A glutamine on one of the target's helices stands out in this site, because all three binding loops (CDRs) of the starting nanobody form hydrogen bonds with it. The target is a bacterial DUF3764 domain-containing protein, and the surrounding surface is mostly helical, mixing methionines and valines with acidic and polar residues.

Target sequence: MTETTVLDFRLSNSFEEYRDHMNAPEQQAMFAQMGVSTFYIGVCKDDPTRATVMFQGPENVLHDVFINPETKPVVEASGHVYDGTVITRWLA

Starting nanobody (VHH, 113 residues): EVQLVESGGGVVQPGGSLRLSCVASRIDFSESAMAWYRQTPGNQRDWLATIFVDGRTLYADSVKGRFTVSRDNAKNTVYLQMNSLRPEDTALYYCRDARTGYWGQGTLVTVSS

Predicted structure:
Amino acid sequence: MTETTVLDFRLSNSFEEYRDHMNAPEQQAMFAQMGVSTFYIGVCKDDPTRATVMFQGPENVLHDVFINPETKPVVEASGHVYDGTVITRWLA
Amino acid sequence: EVQLVESGGGVVQPGGSLRLSCVASRIDFSESAMAWYRQTPGNQRDWLATIFVDGRTLYADSVKGRFTVSRDNAKNTVYLQMNSLRPEDTALYYCRDARTGYWGQGTLVTVSS
Repeated sequence: MTETTVLDFRLSNSFEEYRDHMNAPEQQAMFAQMGVSTFYIGVCKDDPTRATVMFQGPENVLHDVFINPETKPVVEASGHVYDGTVITRWLA
Repeated sequence: EVQLVESGGGVVQPGGSLRLSCVASRIDFSESAMAWYRQTPGNQRDWLATIFVDGRTLYADSVKGRFTVSRDNAKNTVYLQMNSLRPEDTALYYCRDARTGYWGQGTLVTVSS
């Protein structure tokens, strides 16, 4: 079953730096190993320090990795502020 | 079609060790992160560990320091070394191909005196 994971978070870098990091071949290769793809990356129009990313992949795969505290440095290398991230999960 | 076959489950006393194996077929094993989960009756499957192609690993807090995941890409096999086993580790253990989401059938681990 396919799961959509939506993250709403703060940026410590510019949105362009975040987007470029997410689109980098190395990052896309890690997502591909998990069967995960990004289908939306956006910045809040009224607050350029807030962003949203939406992933599709197998059920639980991204979520289980993301909530592990050991991923915080990896996540924050993108400019995604790990603490305070709001996560919602959707099934189709 | 992906096939994942777990083995190595059994009955062990508290404090004991077991090594689980999972042999994968019909997948690009060298392109997939592999994961271990476990399930107790009436509960959802709990994620335990993930191992990436390059050998990086992530663990759930409940097993960190006691369980070690490893992989042998030449044999299409992922392992779970379980040490310092406790009665609450009793469960059906599943291997999962993270890229496709496909599950194995599971191998039973019972920790009791």

Every structure and binding effect here is inferred by computation, and none is measured. Numbering runs sequentially along each chain, without an antibody numbering scheme.

The glutamine is target Q33, held by binder A33, V53 and R99. The nanobody's framework also takes part: Y37 hydrogen-bonds to target D64, W47 lies against target D64 and N68, and K64 forms a salt bridge with target E70. Each variant makes one swap in the working design, meaning the best design so far, and is compared with it.

Problem 1. Binder A98, in CDR3, grazes target Q33, M34, G35, P58 and V61. Where is the A98R variant predicted to land relative to the working design?

Solution. Below it. The variant has no reliably modelled pose, so its contacts are unknown. A long, charged side chain may be a poor partner for nonpolar target M34 and V61.

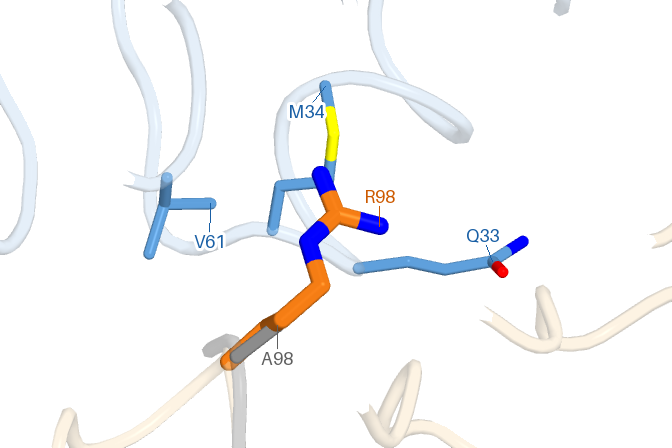
A98R is overlaid on the earlier pose, with the old side chain gray, the new one orange, and target Q33, M34 and V61 blue. Each close-up shows one of several predicted models, with close polar atoms joined by dashes; a bond that most other predictions lack is treated as absent in the text.

Problem 2. A98V gives the same lightly engaged alanine a branched, nonpolar side chain. Following this swap, how does predicted binding compare with the working design's?

Solution. It is predicted to be worse, and the binder's placement is uncertain. Added hydrophobicity alone seems insufficient, perhaps because valine branches so close to the backbone.

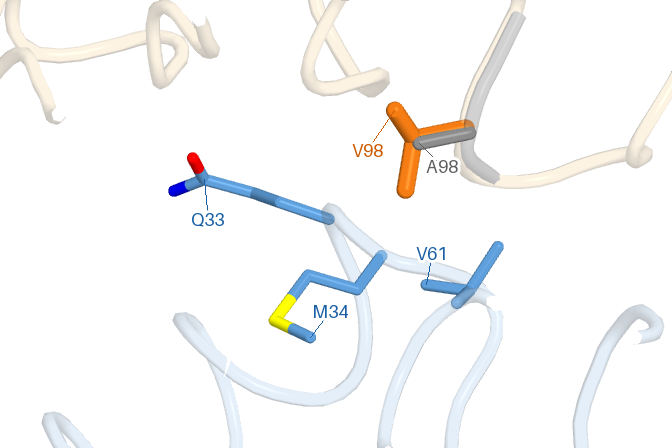
A98V is shown with target Q33, M34 and V61.

Problem 3. Binder A33, in CDR1, rests against target Q33, and their backbones share a hydrogen bond. Is A33Y likely to improve, impair or maintain binding?

Solution. It is expected to impair binding. No dependable pose emerges, but a large ring could plausibly keep the two backbones from approaching each other.

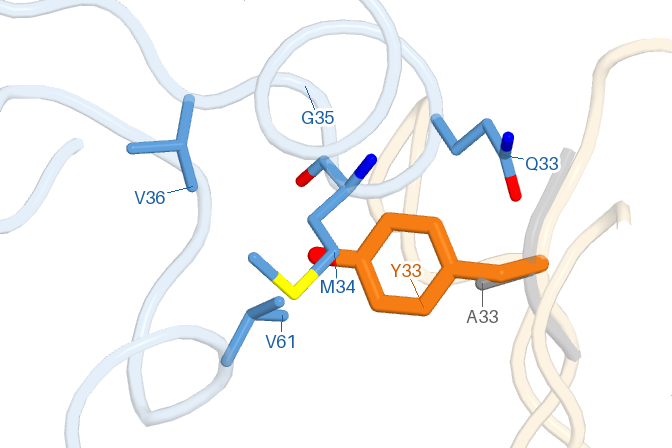
A33Y is overlaid on the earlier pose near target Q33, M34, G35, V36 and V61.

Problem 4. Binder R99, in CDR3, bonds backbone to backbone with target Q33 and lies against Q33 and G35. Should R99M be considered a predicted gain-of-binding variant?

Solution. No, it is computed to lose binding, with no trustworthy pose. Methionine offers the same backbone groups, which suggests that arginine's charged, hydrogen-bonding tip matters too.

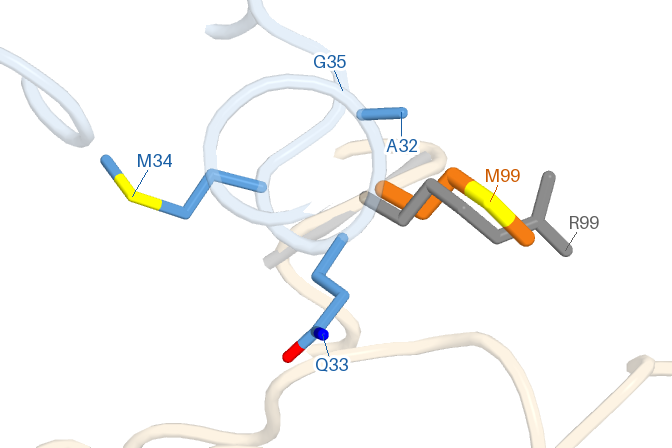
R99M is shown with target A32, Q33, M34 and G35.

Problem 5. Binder T50, in CDR2, just reaches target V65. Is the nanobody expected to bind worse after T50R than the working design does?

Solution. Yes, predicted binding is worse. The complex is too uncertain to inspect, though arginine may bring excess bulk and an unpaired charge next to the target's valine.

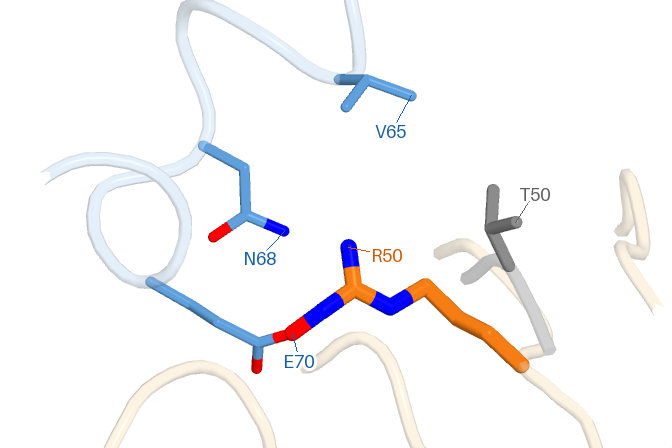
T50R is shown with target V65, N68 and E70.

Problem 6. A98N places a small amide where the binder's alanine skims target M34, V61 and their neighbours. Where does this variant land in the predictions?

Solution. Below the working design, without a settled pose. Asparagine may give up hydrogen bonds to water and find little compensation on this largely nonpolar patch.

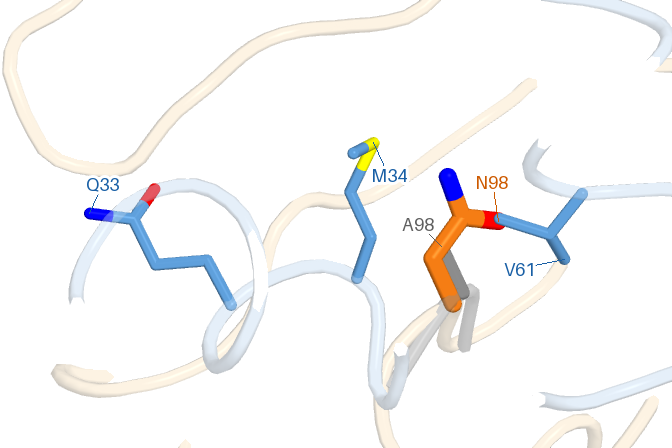
A98N is shown with target Q33, M34 and V61.

Problem 7. Binder V53, in CDR2, leans on target Q33 and makes a backbone hydrogen bond to it. Following V53T, how does the binder compare with the working design?

Solution. It is predicted to bind worse, and its position on the target is unresolved. Threonine has nearly valine's shape, with a hydroxyl replacing a methyl, so nonpolar character probably matters here.

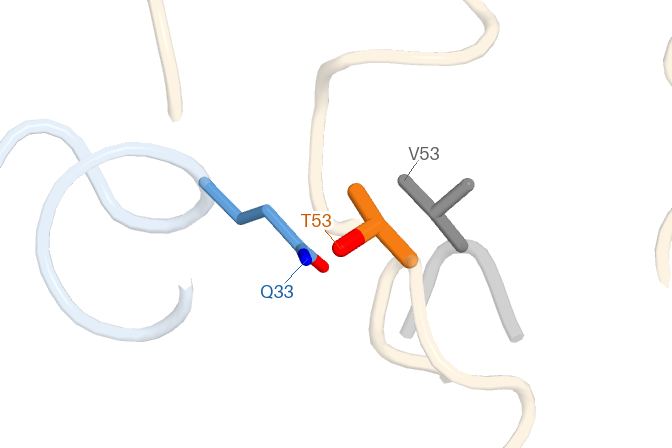
V53T is overlaid on the earlier pose beside target Q33.

Problem 8. Binder T100, in CDR3, brushes target P58. Is T100V likely to improve, impair or maintain binding?

Solution. The prediction is that it impairs binding. No reliable pose is available, and the faint original contact does not explain the loss. The hydroxyl might help shape the loop.

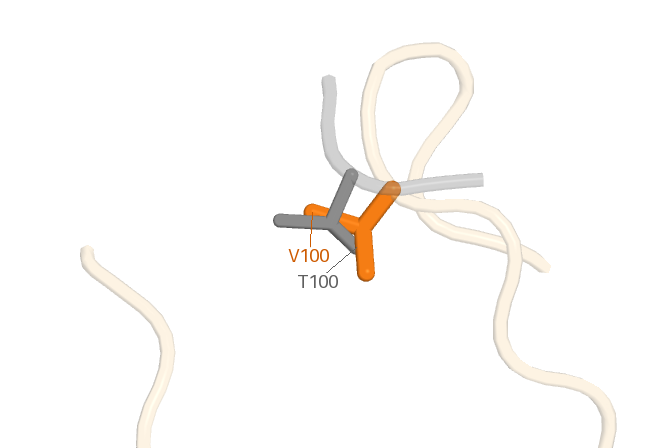
T100V is overlaid on the earlier pose, with no target residue close enough to draw.

Problem 9. Binder F52, in CDR2, sits against target M30 and M34. Should F52Y count as a gain-of-binding variant in the model?

Solution. No, it loses predicted binding, and the docking is doubtful. The only addition is a hydroxyl, which may be crowded or lack a partner beside the target's methionines.

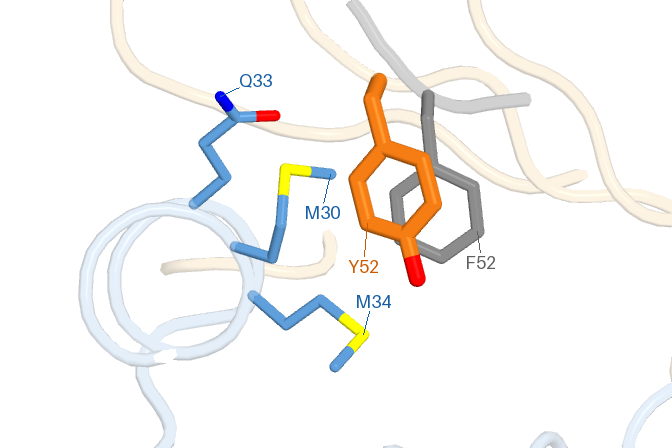
F52Y is shown with target M30, Q33 and M34.

Problem 10. Binder A98 has only glancing contact with target Q33, M34, G35, P58 and V61. Is the nanobody expected to be a worse binder after A98Y?

Solution. No, it is predicted to bind far better, and A98Y enters the working design. Y98 packs against target M34 and V61. Binder F52 also gains target V65, while binder L58 loses its packing with target T71 and binder R99 with target G35. A broad, flat ring probably covers this nonpolar patch in a way that alanine, arginine, valine and asparagine cannot.

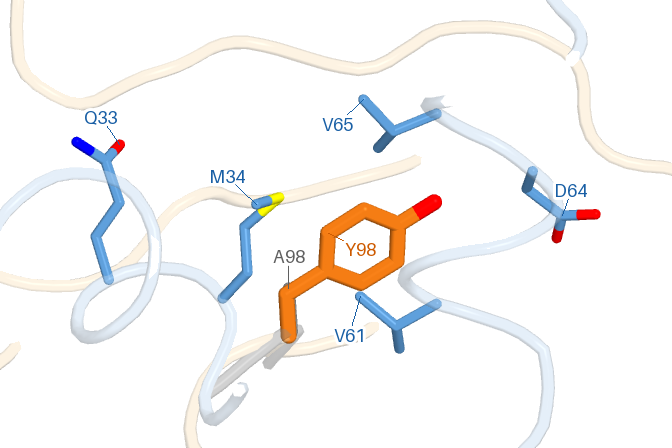
A98Y is shown with target Q33, M34, V61, D64 and V65.

Problem 11. Binder S32, in CDR1, makes marginal contact with target Q33. Where is the S32H variant predicted to land relative to the working design?

Solution. Above it, so H32 is carried forward with Y98. Histidine still only grazes target Q33, although binder L58 regains target T71. The local contacts do not explain the gain, which could reflect a small shift in how the binder sits.

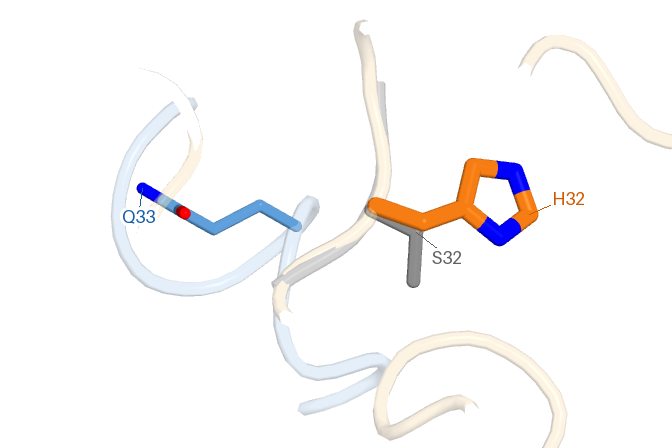
S32H is shown beside target Q33.

Problem 12. Binder S30, in CDR1, has no consistent contact with the target. Following S30R, how does binding compare with the working design's?

Solution. It is computed to be comparable, and S30 stays. Arginine finds no lasting partner either, so this position probably lies outside the interface.

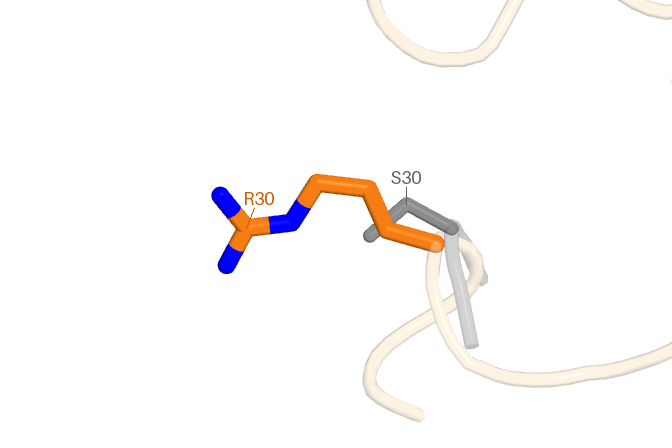
S30R is shown with no target residue near enough to draw.

Problem 13. Binder Y59, in CDR2, makes a backbone hydrogen bond to target N68. Is Y59L likely to improve, impair or maintain binding?

Solution. It is expected to maintain binding, and the working design keeps Y59. Leucine preserves the bond, and binder K64 picks up packing against target E70. The side chain may matter little because the backbone makes the contact.

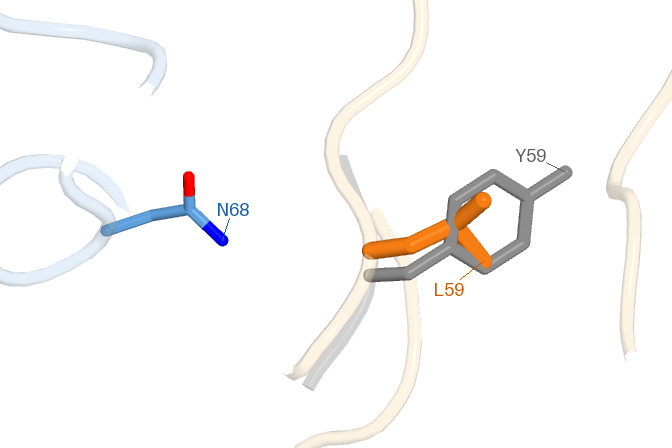
Y59L is shown beside target N68.

Problem 14. In the working design, binder R56 of CDR2 only skims target M30 and V74. Should R56W be considered a predicted gain-of-binding variant?

Solution. Yes, it gains binding in the model, and W56 joins H32 and Y98. Tryptophan settles against target T71 and V74. Its wide ring likely suits their methyl groups better than a flexible, charged arginine does.

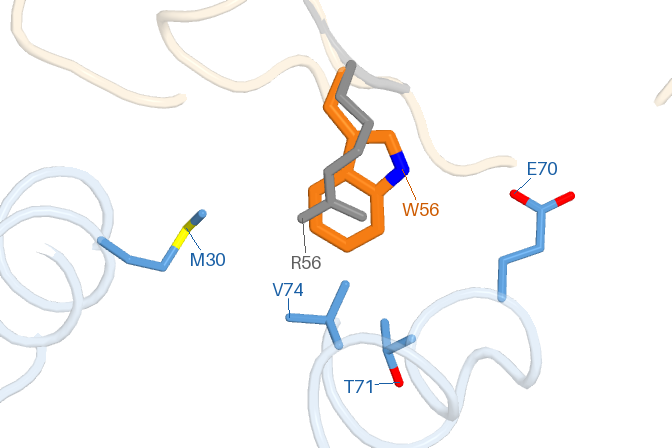
R56W is shown with target M30, E70, T71 and V74.

Problem 15. Binder A33 still nestles against target Q33, with their backbones hydrogen-bonded. Is the nanobody predicted to bind worse after A33F than the working design does?

Solution. Yes, far worse, and no credible pose is found. Both phenylalanine and tyrosine lose here, which points to ring bulk as the likely problem.

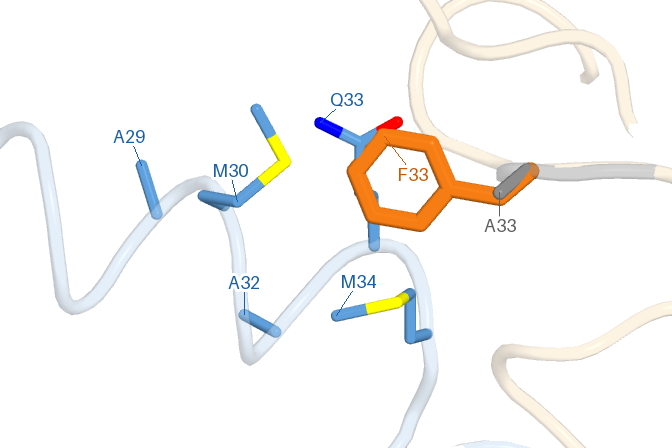
A33F is overlaid on the earlier pose near target A29, M30, A32, Q33 and M34.

Problem 16. Binder G101, in CDR3, lightly touches target P58. Where does the G101L variant land in predicted binding?

Solution. Far below the working design. Leucine packs against target M1 and P58, and binder R99 gains packing with target M34 and G35 but loses its backbone bond to target Q33. Replacing the flexible glycine may reshape CDR3, trading a valuable hydrogen bond for less useful contacts.

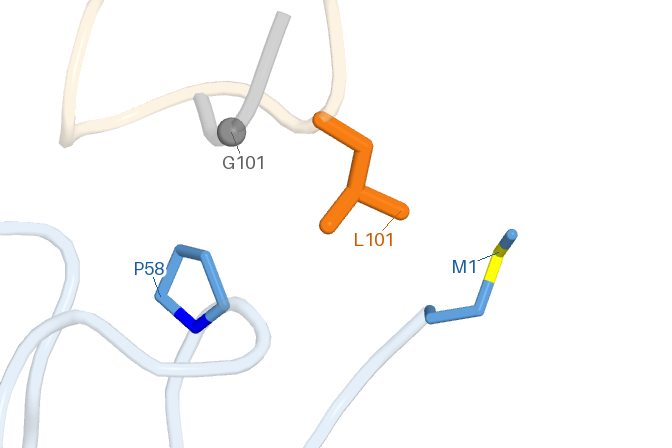
G101L is shown with target M1 and P58.

Problem 17. Binder Y98 lies across target M34 and V61. Following Y98G, how does the binder compare with the working design?

Solution. It is modelled to bind worse, so Y98 stays. Glycine only grazes target Q33, M34, G35, P58 and V61, as alanine does in the starting design. This supports the inference that the ring's packing supplies the benefit.

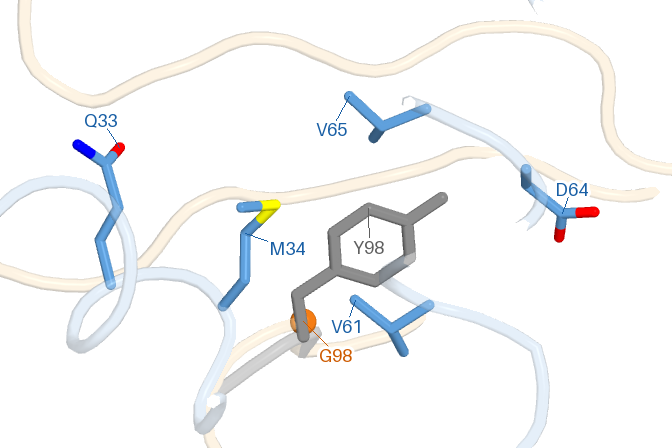
Y98G is shown with target Q33, M34, V61, D64 and V65.

Problem 18. Binder R96, in CDR3, hydrogen-bonds to the backbone of target E59. Is R96Y likely to improve, impair or maintain binding?

Solution. It is predicted to impair binding severely, leaving the pose undetermined. Arginine is well suited to donating hydrogen bonds to a backbone carbonyl, and a stiffer tyrosine probably cannot reproduce that geometry.

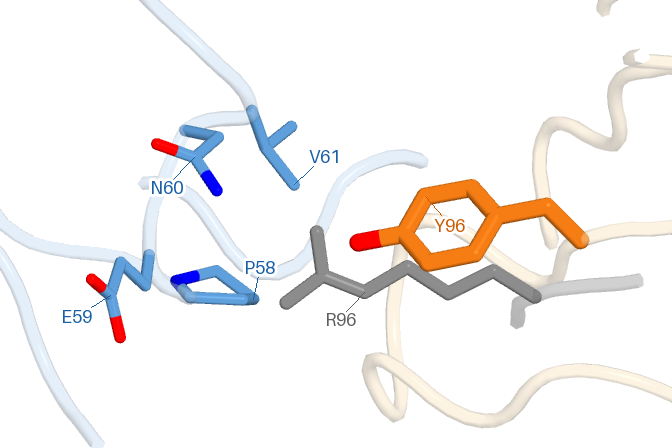
R96Y is shown with target P58, E59, N60 and V61.

Problem 19. Binder L58, in CDR2, fits against target V65, N68, E70 and T71. Should L58M count as a predicted gain-of-binding variant?

Solution. No, the computed effect is neutral, and L58 stays. Methionine keeps target V65, N68 and T71 while losing E70. A nonpolar side chain of similar size appears to do much the same job.

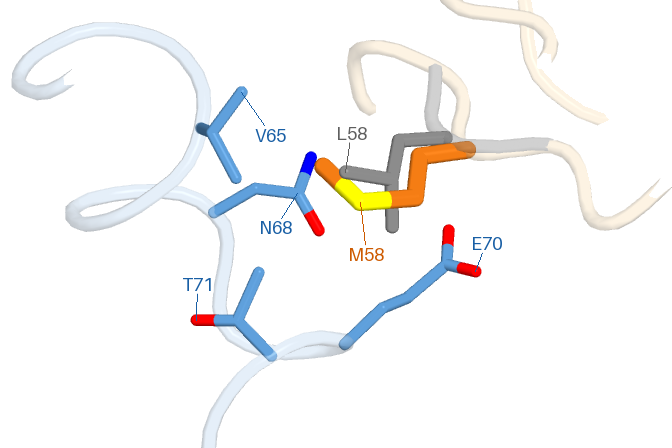
L58M is shown with target V65, N68, E70 and T71.

The best design overall carries S32H, R56W and A98Y. It is predicted to bind far better than the start, and its interface is modelled with confidence.

Final sequence: EVQLVESGGGVVQPGGSLRLSCVASRIDFSEHAMAWYRQTPGNQRDWLATIFVDGWTLYADSVKGRFTVSRDNAKNTVYLQMNSLRPEDTALYYCRDYRTGYWGQGTLVTVSS

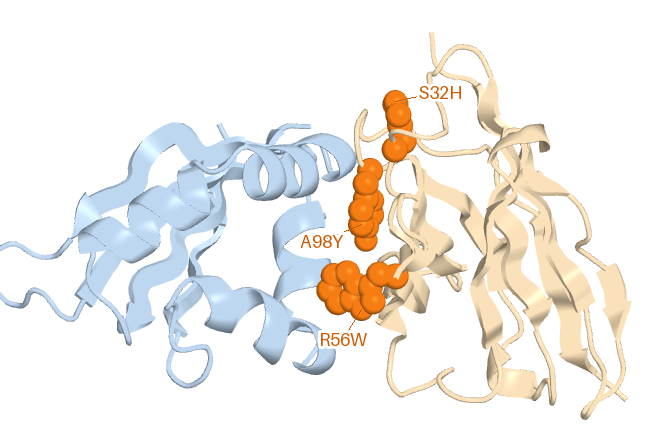
The final complex shows the target in pale blue and the binder in pale orange, with the side chains from S32H, R56W and A98Y as orange spheres.

Against this target, the predictions favor broad aromatic side chains where the binder otherwise just reaches nonpolar helical surface: Y98 against target M34 and V61, and W56 against target T71 and V74. Binder F52 adds an unmodified phenyl ring against target M30, Q33, M34 and V65, and binder position 58 accepts leucine or methionine. Histidine is favored at binder position 32, for reasons the contacts leave unclear.

The predictions also favor preserving the hydrogen bonds around target Q33, with a small A33, a nonpolar V53 and R99 on the binder. In the final design, R99 also bonds to the backbone of target A32, and R96 to that of target E59. Binder Y37, W47 and K64 engage target D64, N68 and E70, though no swap tests them, while binder position 59 holds target N68 with either tyrosine or leucine.

The binder changes to avoid, as modelled, are rings at 33, arginine at 50, added hydroxyls at 52 or 53, and arginine, valine, asparagine or glycine at 98. Elsewhere in CDR3, R96, R99, T100 and G101 are each favored over the replacement tried, and extra packing appears to be a poor trade when it costs a backbone bond to target Q33.